A phenylalanine near the end of the target chain offers a binder its aromatic ring, beside a mostly helical, largely nonpolar surface edged with charged side chains. The target is an HTH gntR-type domain-containing protein, and the binder is an 83-residue minibinder. All structures and binding outcomes here are computed predictions, not measurements.

Target sequence: MENALLCDDIYKILEDEIVSLKIRPGETLSENSLCKRFSVSRTPVRSVLQRLQQNRFVQIIPHKETIVTPIDLDIASQLIYQRVAVETMILRDFVKTCTPTDVARVRYAMQLLEEAAADVAEPEHFDINNFLSKDLEMHKIWFRATNKMFLWETLIRPQPDYSRFIRLDIMGAKNVPDVLSDHERMIEIIDSKDVDAIEGIMTHHLFGGVRRLGGQLFSEEYRDFFLQKNL

Starting binder: MNLNIDTDSPEAYEELEEFMDYYLPGESEDQRFFFAANMVQDKELFKLVLLLWRRRASLSPEQRAAIARAFQAMVEELERANR

That ring is the target's Phe218, which meets the binder's Tyr13, Val40 and Phe46. The binder's second helix supplies most of the interface, running from the target's Phe207 to its Leu73. Each variant is made from, and compared with, the best design so far, called the template.

## Variant 1

Leu16Ile with Phe33Tyr is predicted to bind far less tightly than the starting template. No reliable pose emerges. The binder's Leu16 has no steady target contact, whereas its Phe33 nestles among the target's Ser77, Ile80, Phe165, Phe207 and Val210. A hydroxyl may be costly to bury there, though neither change is tested alone.

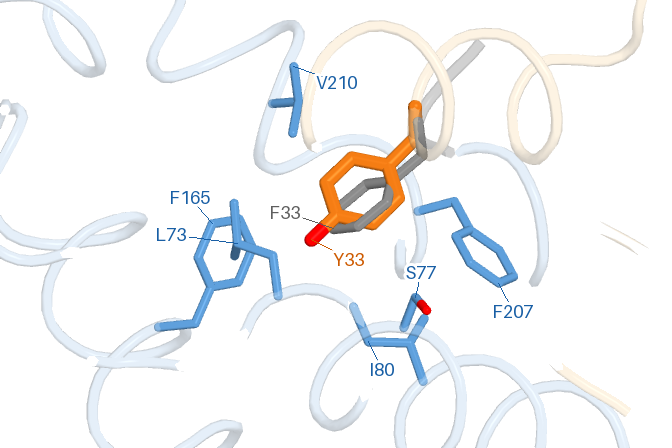
Phe33Tyr laid onto the template's pose, with the old side chain gray, the new one orange and target residues, including Ile80, Phe165 and Phe207, blue. The close-ups each come from a single predicted structure, whose polar contacts are dashed; some don't hold up in repeat predictions, and the text doesn't count them.

## Variant 2

Benchmarked against the template, Asp8Thr with Phe46Arg ranks far lower for predicted binding. In the template, loop residue Asp8 forms a salt bridge with the target's Arg223, and Phe46 in helix 3 rests against target Phe218. The variant cannot be placed with confidence, plausibly because it removes a charge pair and puts a charge into an aromatic contact.

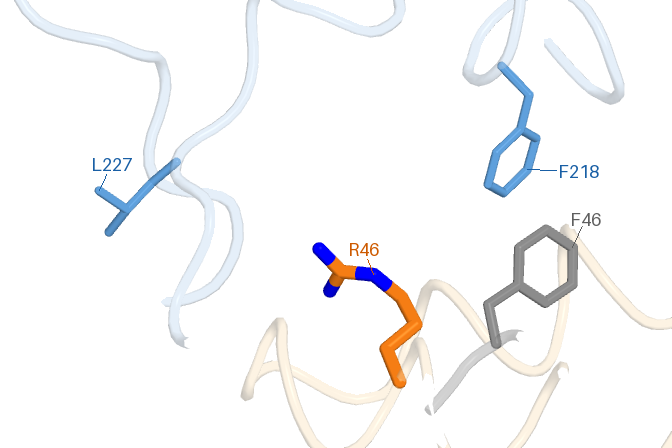
Phe46Arg laid onto the template's pose, with target Phe218 and Leu227.

## Variant 3

With Phe34Leu and Phe46Tyr included, the binder is expected to fall far short of the template. The original rings touch the target's Ser77 and Phe207 from position 34, and Phe218 from position 46. Both changes are chemically modest, and these contacts do not explain why the complex becomes uncertain.

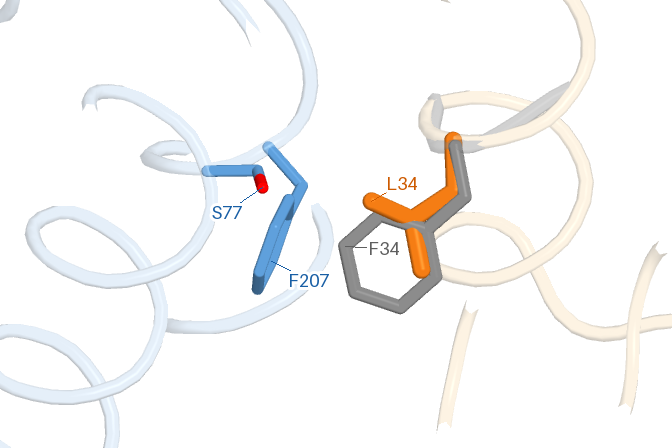
Phe34Leu laid onto the template's pose, with target Ser77 and Phe207.

## Variant 4

For Glu29Tyr with Asp30His, the prediction is much worse binding. Both original acids, early in helix 2, lie against the target's Phe207, and Glu29 also meets target His204 and pairs with Arg211. Removing negative charge beside that arginine may be why no dependable pose remains.

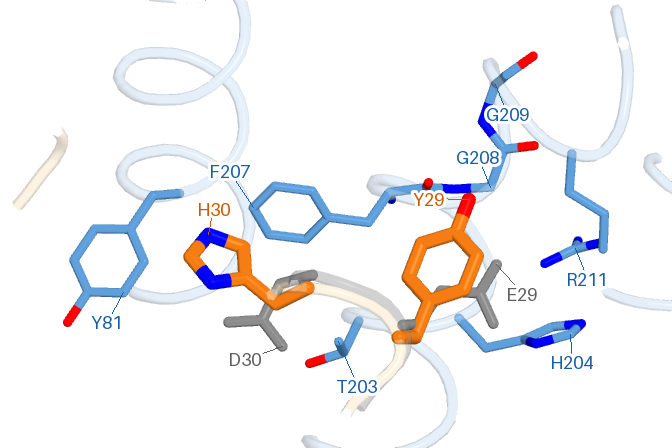
Glu29Tyr and Asp30His laid onto the template's pose, near target His204, Phe207 and Arg211.

## Variant 5

Taken alone, Ala36Val is predicted to bind far more tightly, and it becomes the template. Alanine at this helix 2 position only grazes the target's Val210, while valine settles against it. The added methyl groups probably fill a nonpolar gap. Elsewhere, binder Glu29 gains contact with target Thr203, and binder Met39 with target Phe218.

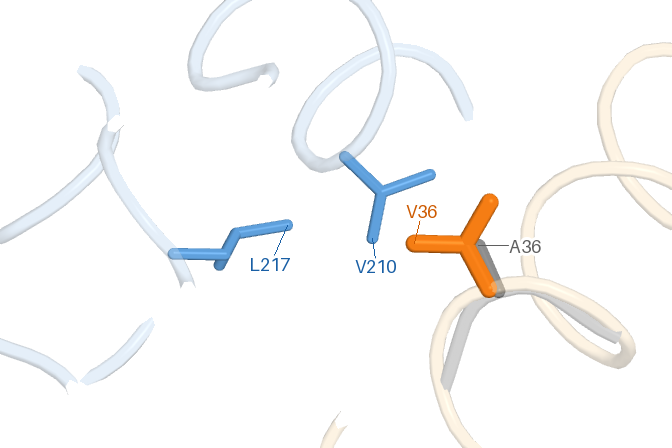
Ala36Val with target Val210 and Leu217.

## Variant 6

Asp8Ser with Asp30Glu is modelled as binding more tightly than the template, and both changes carry forward. Asp8 now merely touches the target's Arg223, and serine adds a hydrogen bond to it. The longer Glu30 keeps the charge and the contact with target Phe207, although binder positions 29 and 30 both lose target Thr203. The hydrogen bond may help, but the credit cannot be divided.

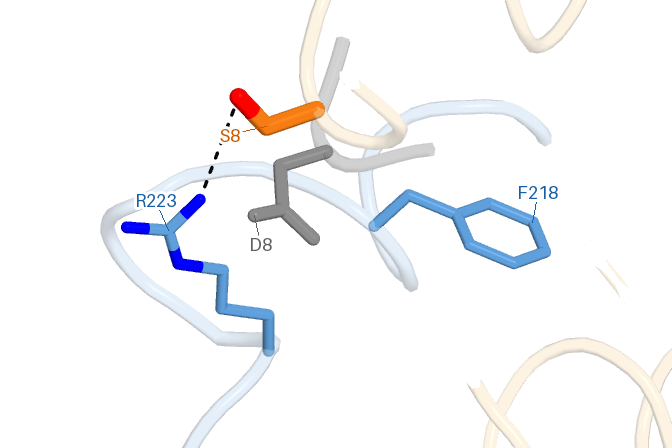
Asp8Ser with target Phe218 and Arg223.

## Variant 7

Set against the template, Tyr13Asp ranks lower for computed binding. From helix 1, the tyrosine covers the target's Gly214, Gly215 and Phe218, while aspartate reaches only Gly215. Glycines leave the backbone exposed, a surface that probably suits a broad ring better than a short, charged side chain.

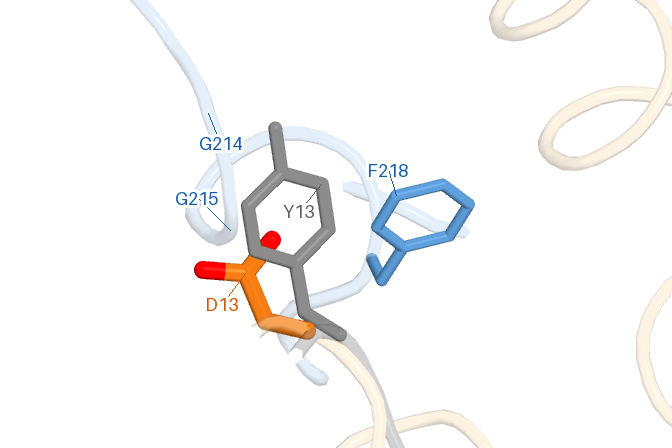
Tyr13Asp with target Gly214, Gly215 and Phe218.

## Variant 8

Carrying Arg32Lys and Phe33His, the binder is expected to underperform the template by a wide margin. Its placement on the target is uncertain. Arg32 only brushes the target's Val210 and Arg211, and lysine keeps its charge, so suspicion falls on putting a smaller, polar histidine into the hydrophobic pocket that holds Phe33.

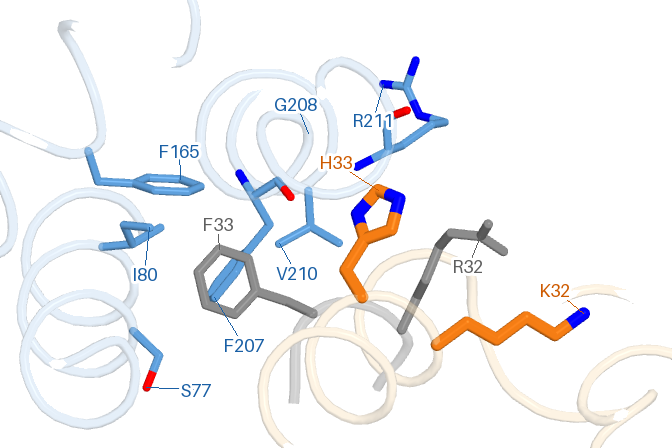
Phe33His and Arg32Lys laid onto the template's pose, near target Phe165, Phe207, Val210 and Arg211.

## Variant 9

The verdict on Leu16Lys with Arg83Gly is far worse predicted binding. In this template, Leu16 in helix 1 touches the target's Phe218. Lysine keeps that contact but brings a charge to a nonpolar patch. At the binder's end, glycine all but gives up the contact Arg83 makes with target Tyr81. Either change could be responsible.

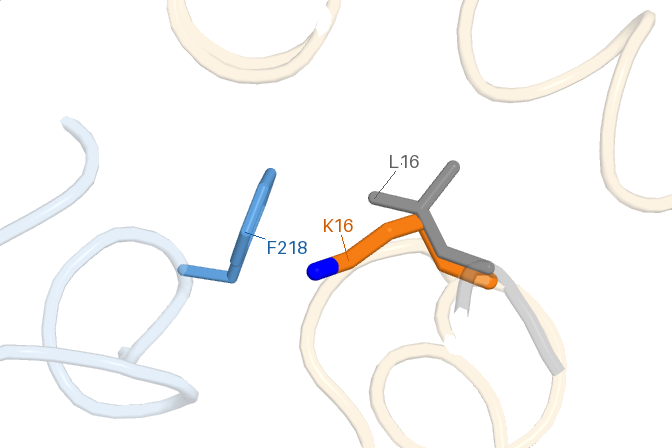
Leu16Lys with target Phe218.

## Variant 10

Taken as a pair on the current template, Phe34Leu and Phe46Tyr are predicted to tighten binding, and both are kept. Tyr46 stays against the target's Phe218, while Leu34 nearly loses target Ser77. Binder Asn82 gains packing on Ser77 and a hydrogen bond to its backbone, Glu29 regains target Thr203, and Ser8 stops resting against target Arg223.

The same pair fares far worse in variant 3, so its effect depends on the background. Perhaps the intervening changes at positions 8, 30 and 36 anchor the binder well enough to accommodate it.

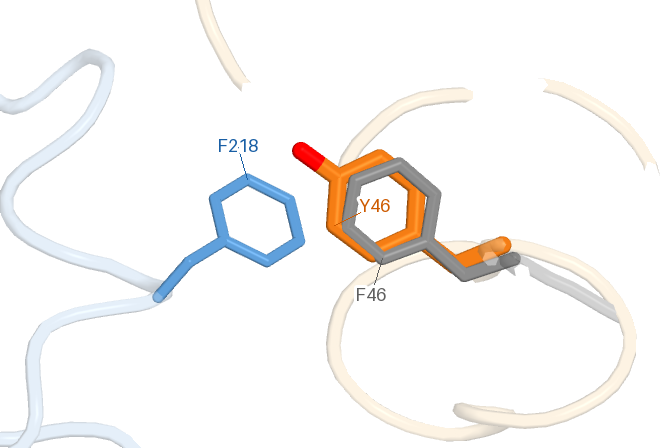
Phe46Tyr with target Phe218.

## Variant 11

The Leu16Phe variant is computed to bind about as tightly as the template, which keeps its leucine. Either side chain lies against the target's Phe218, and binder Glu29 picks up packing with target Arg211. The position seems to accept a larger hydrophobic group without profiting from it.

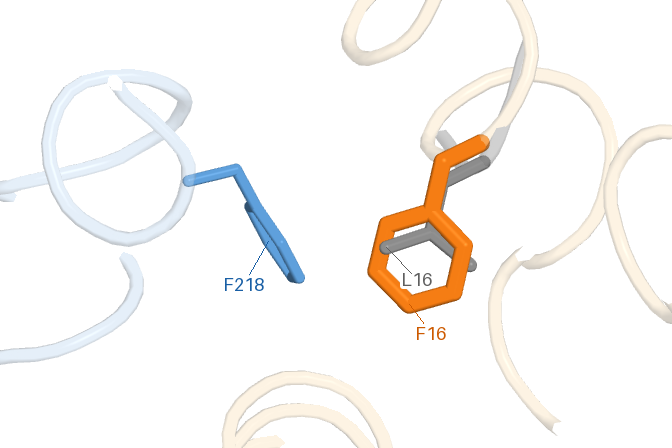
Leu16Phe with target Phe218.

## Variant 12

Compared with the template, Tyr13Leu with Leu16Ile ranks lower for predicted binding. Leu13 retains the target's Gly215 and Phe218 but loses Gly214, and Ile16 has no steady target contact. Binder Asn82 also loses its hydrogen bond to the backbone of target Ser77. Both replacements are hydrophobic, which suggests that shape and reach matter here too.

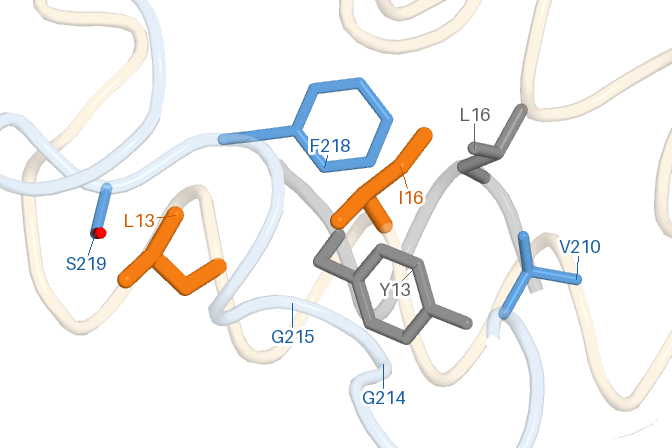
Tyr13Leu and Leu16Ile near target Gly214, Gly215 and Phe218.

## Variant 13

With Glu30Leu and Asn38Glu in place, the binder is expected to trail the template badly. No convincing pose is found. Leucine removes the acid beside the target's Phe207, while glutamate adds one at a helix 2 position that had no lasting target contact. Shifting the charge may be unfavorable, but the contacts do not settle the cause.

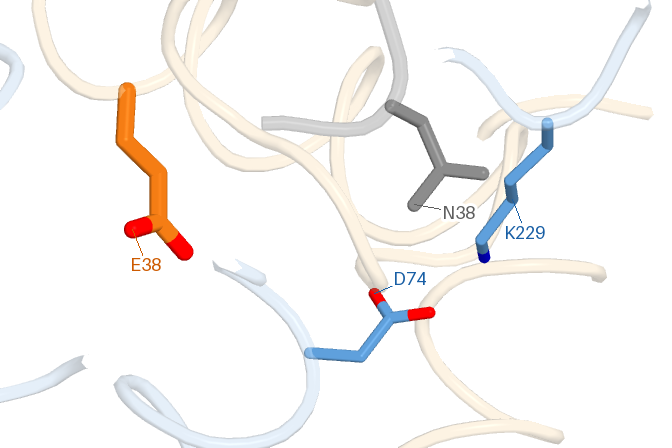
Asn38Glu laid onto the template's pose, with target Asp74 and Lys229.

## Variant 14

For Glu30Asp with Gln41Lys, modelled binding is far worse. The template's Gln41, at the end of helix 2, touches the target's Leu73 and Leu227, hydrogen bonds to the Leu73 backbone and pairs backbone to backbone with Lys229. The variant has no trustworthy pose. Since earlier templates accommodate Asp30, the likelier cause is lysine, which replaces the amide with a positive charge near target Lys229.

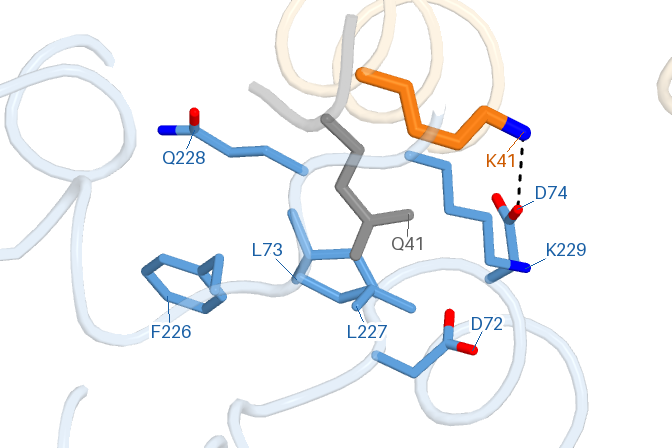
Gln41Lys near target Leu73, Leu227 and Lys229.

## Variant 15

Taken together, Leu16His and Glu30Asp are predicted to weaken binding greatly. The template's Leu16 and Glu30 meet the target's Phe218 and Phe207 respectively, but the variant's contacts are too uncertain to read. A polar residue beside Phe218 may be unwelcome, as variant 9 also hints, and shortening the acid could contribute.

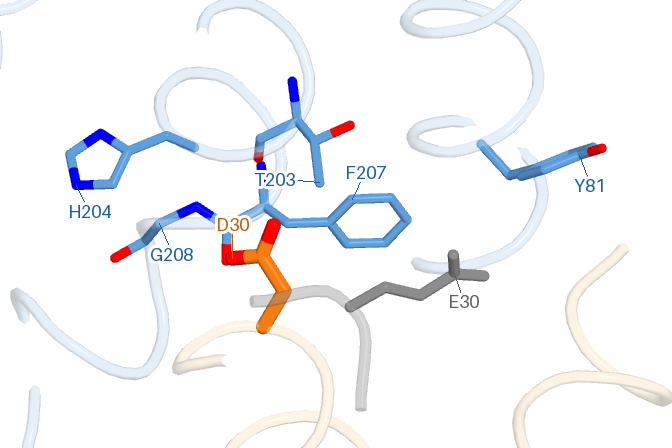
Glu30Asp laid onto the template's pose, near target Thr203, His204 and Phe207.

## Variant 16

Tyr13Thr with Gln41Glu is predicted to bind less tightly than the template. Threonine keeps only the target's Gly215, losing Gly214 and Phe218. Glu41 retains the hydrogen bonds to target Leu73 and Lys229, adds one to the Asp74 backbone and forms a salt bridge with Lys229. However, it loses target Leu227 and sits near the like charge of Asp72. Binder Asn82 also loses its bond to the backbone of target Ser77. Lost ring packing and charge repulsion may outweigh the gains.

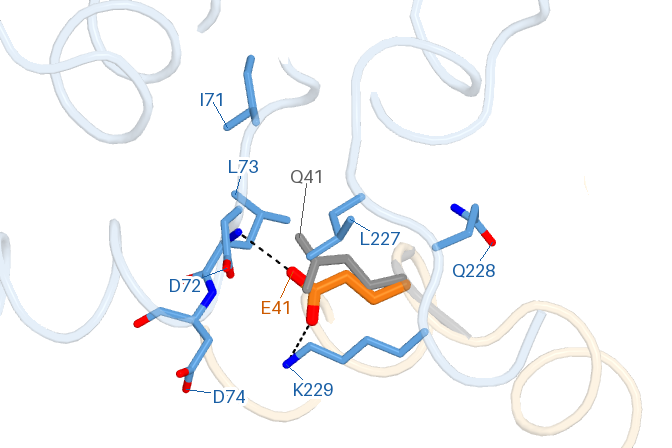
Gln41Glu near target Asp72, Leu73, Asp74 and Lys229.

## What the predictions favor

The best design is variant 10, which carries Asp8Ser, Asp30Glu, Phe34Leu, Ala36Val and Phe46Tyr. It ranks far above the start for predicted binding, and its interface is modelled with confidence.

Final binder: MNLNIDTSSPEAYEELEEFMDYYLPGESEEQRFLFVANMVQDKELYKLVLLLWRRRASLSPEQRAAIARAFQAMVEELERANR

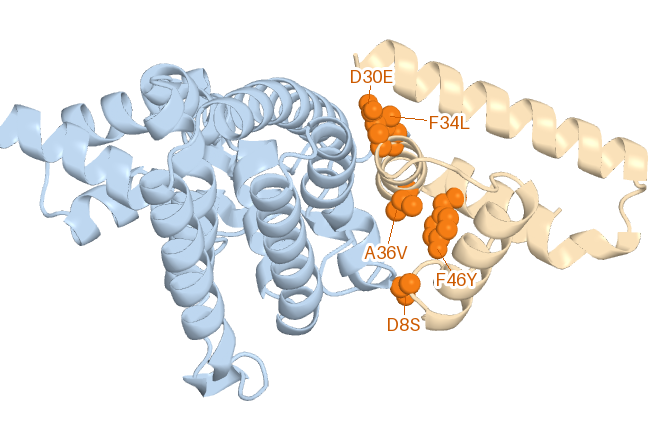
The final complex, with the target pale blue, the binder pale orange and side chains that differ from the start as orange spheres.

The predictions favor a hydrophobic face on binder helix 2: Phe33 in the pocket around target Phe165 and Phe207, Val36 against target Val210, and Ala37 and Val40 over target Leu73. Ala36Val is the only gain traced to a single change. Around the target's Phe218, they favor a broad ring at binder position 13, leucine or phenylalanine at 16, and an aromatic residue at 46. Tyr46 with Leu34 helps only in the later background.

At the edges, the preferred binder is polar. Glu29 pairs with target Arg211, Glu30 lies beside target Phe207, a neutral Gln41 bonds to the target backbone, and Asp42 bonds to target Asn230. The binder's Asn82 and Arg83 meet the target's Ser77, Gln78 and Tyr81.

The predictions disfavor more polar rings at 33, polar or charged residues at 16, smaller side chains at 13, charge at 41 or 46, and loss of the acids at 29 and 30. Most of these cautions come from paired changes, so they remain inferences about the individual positions.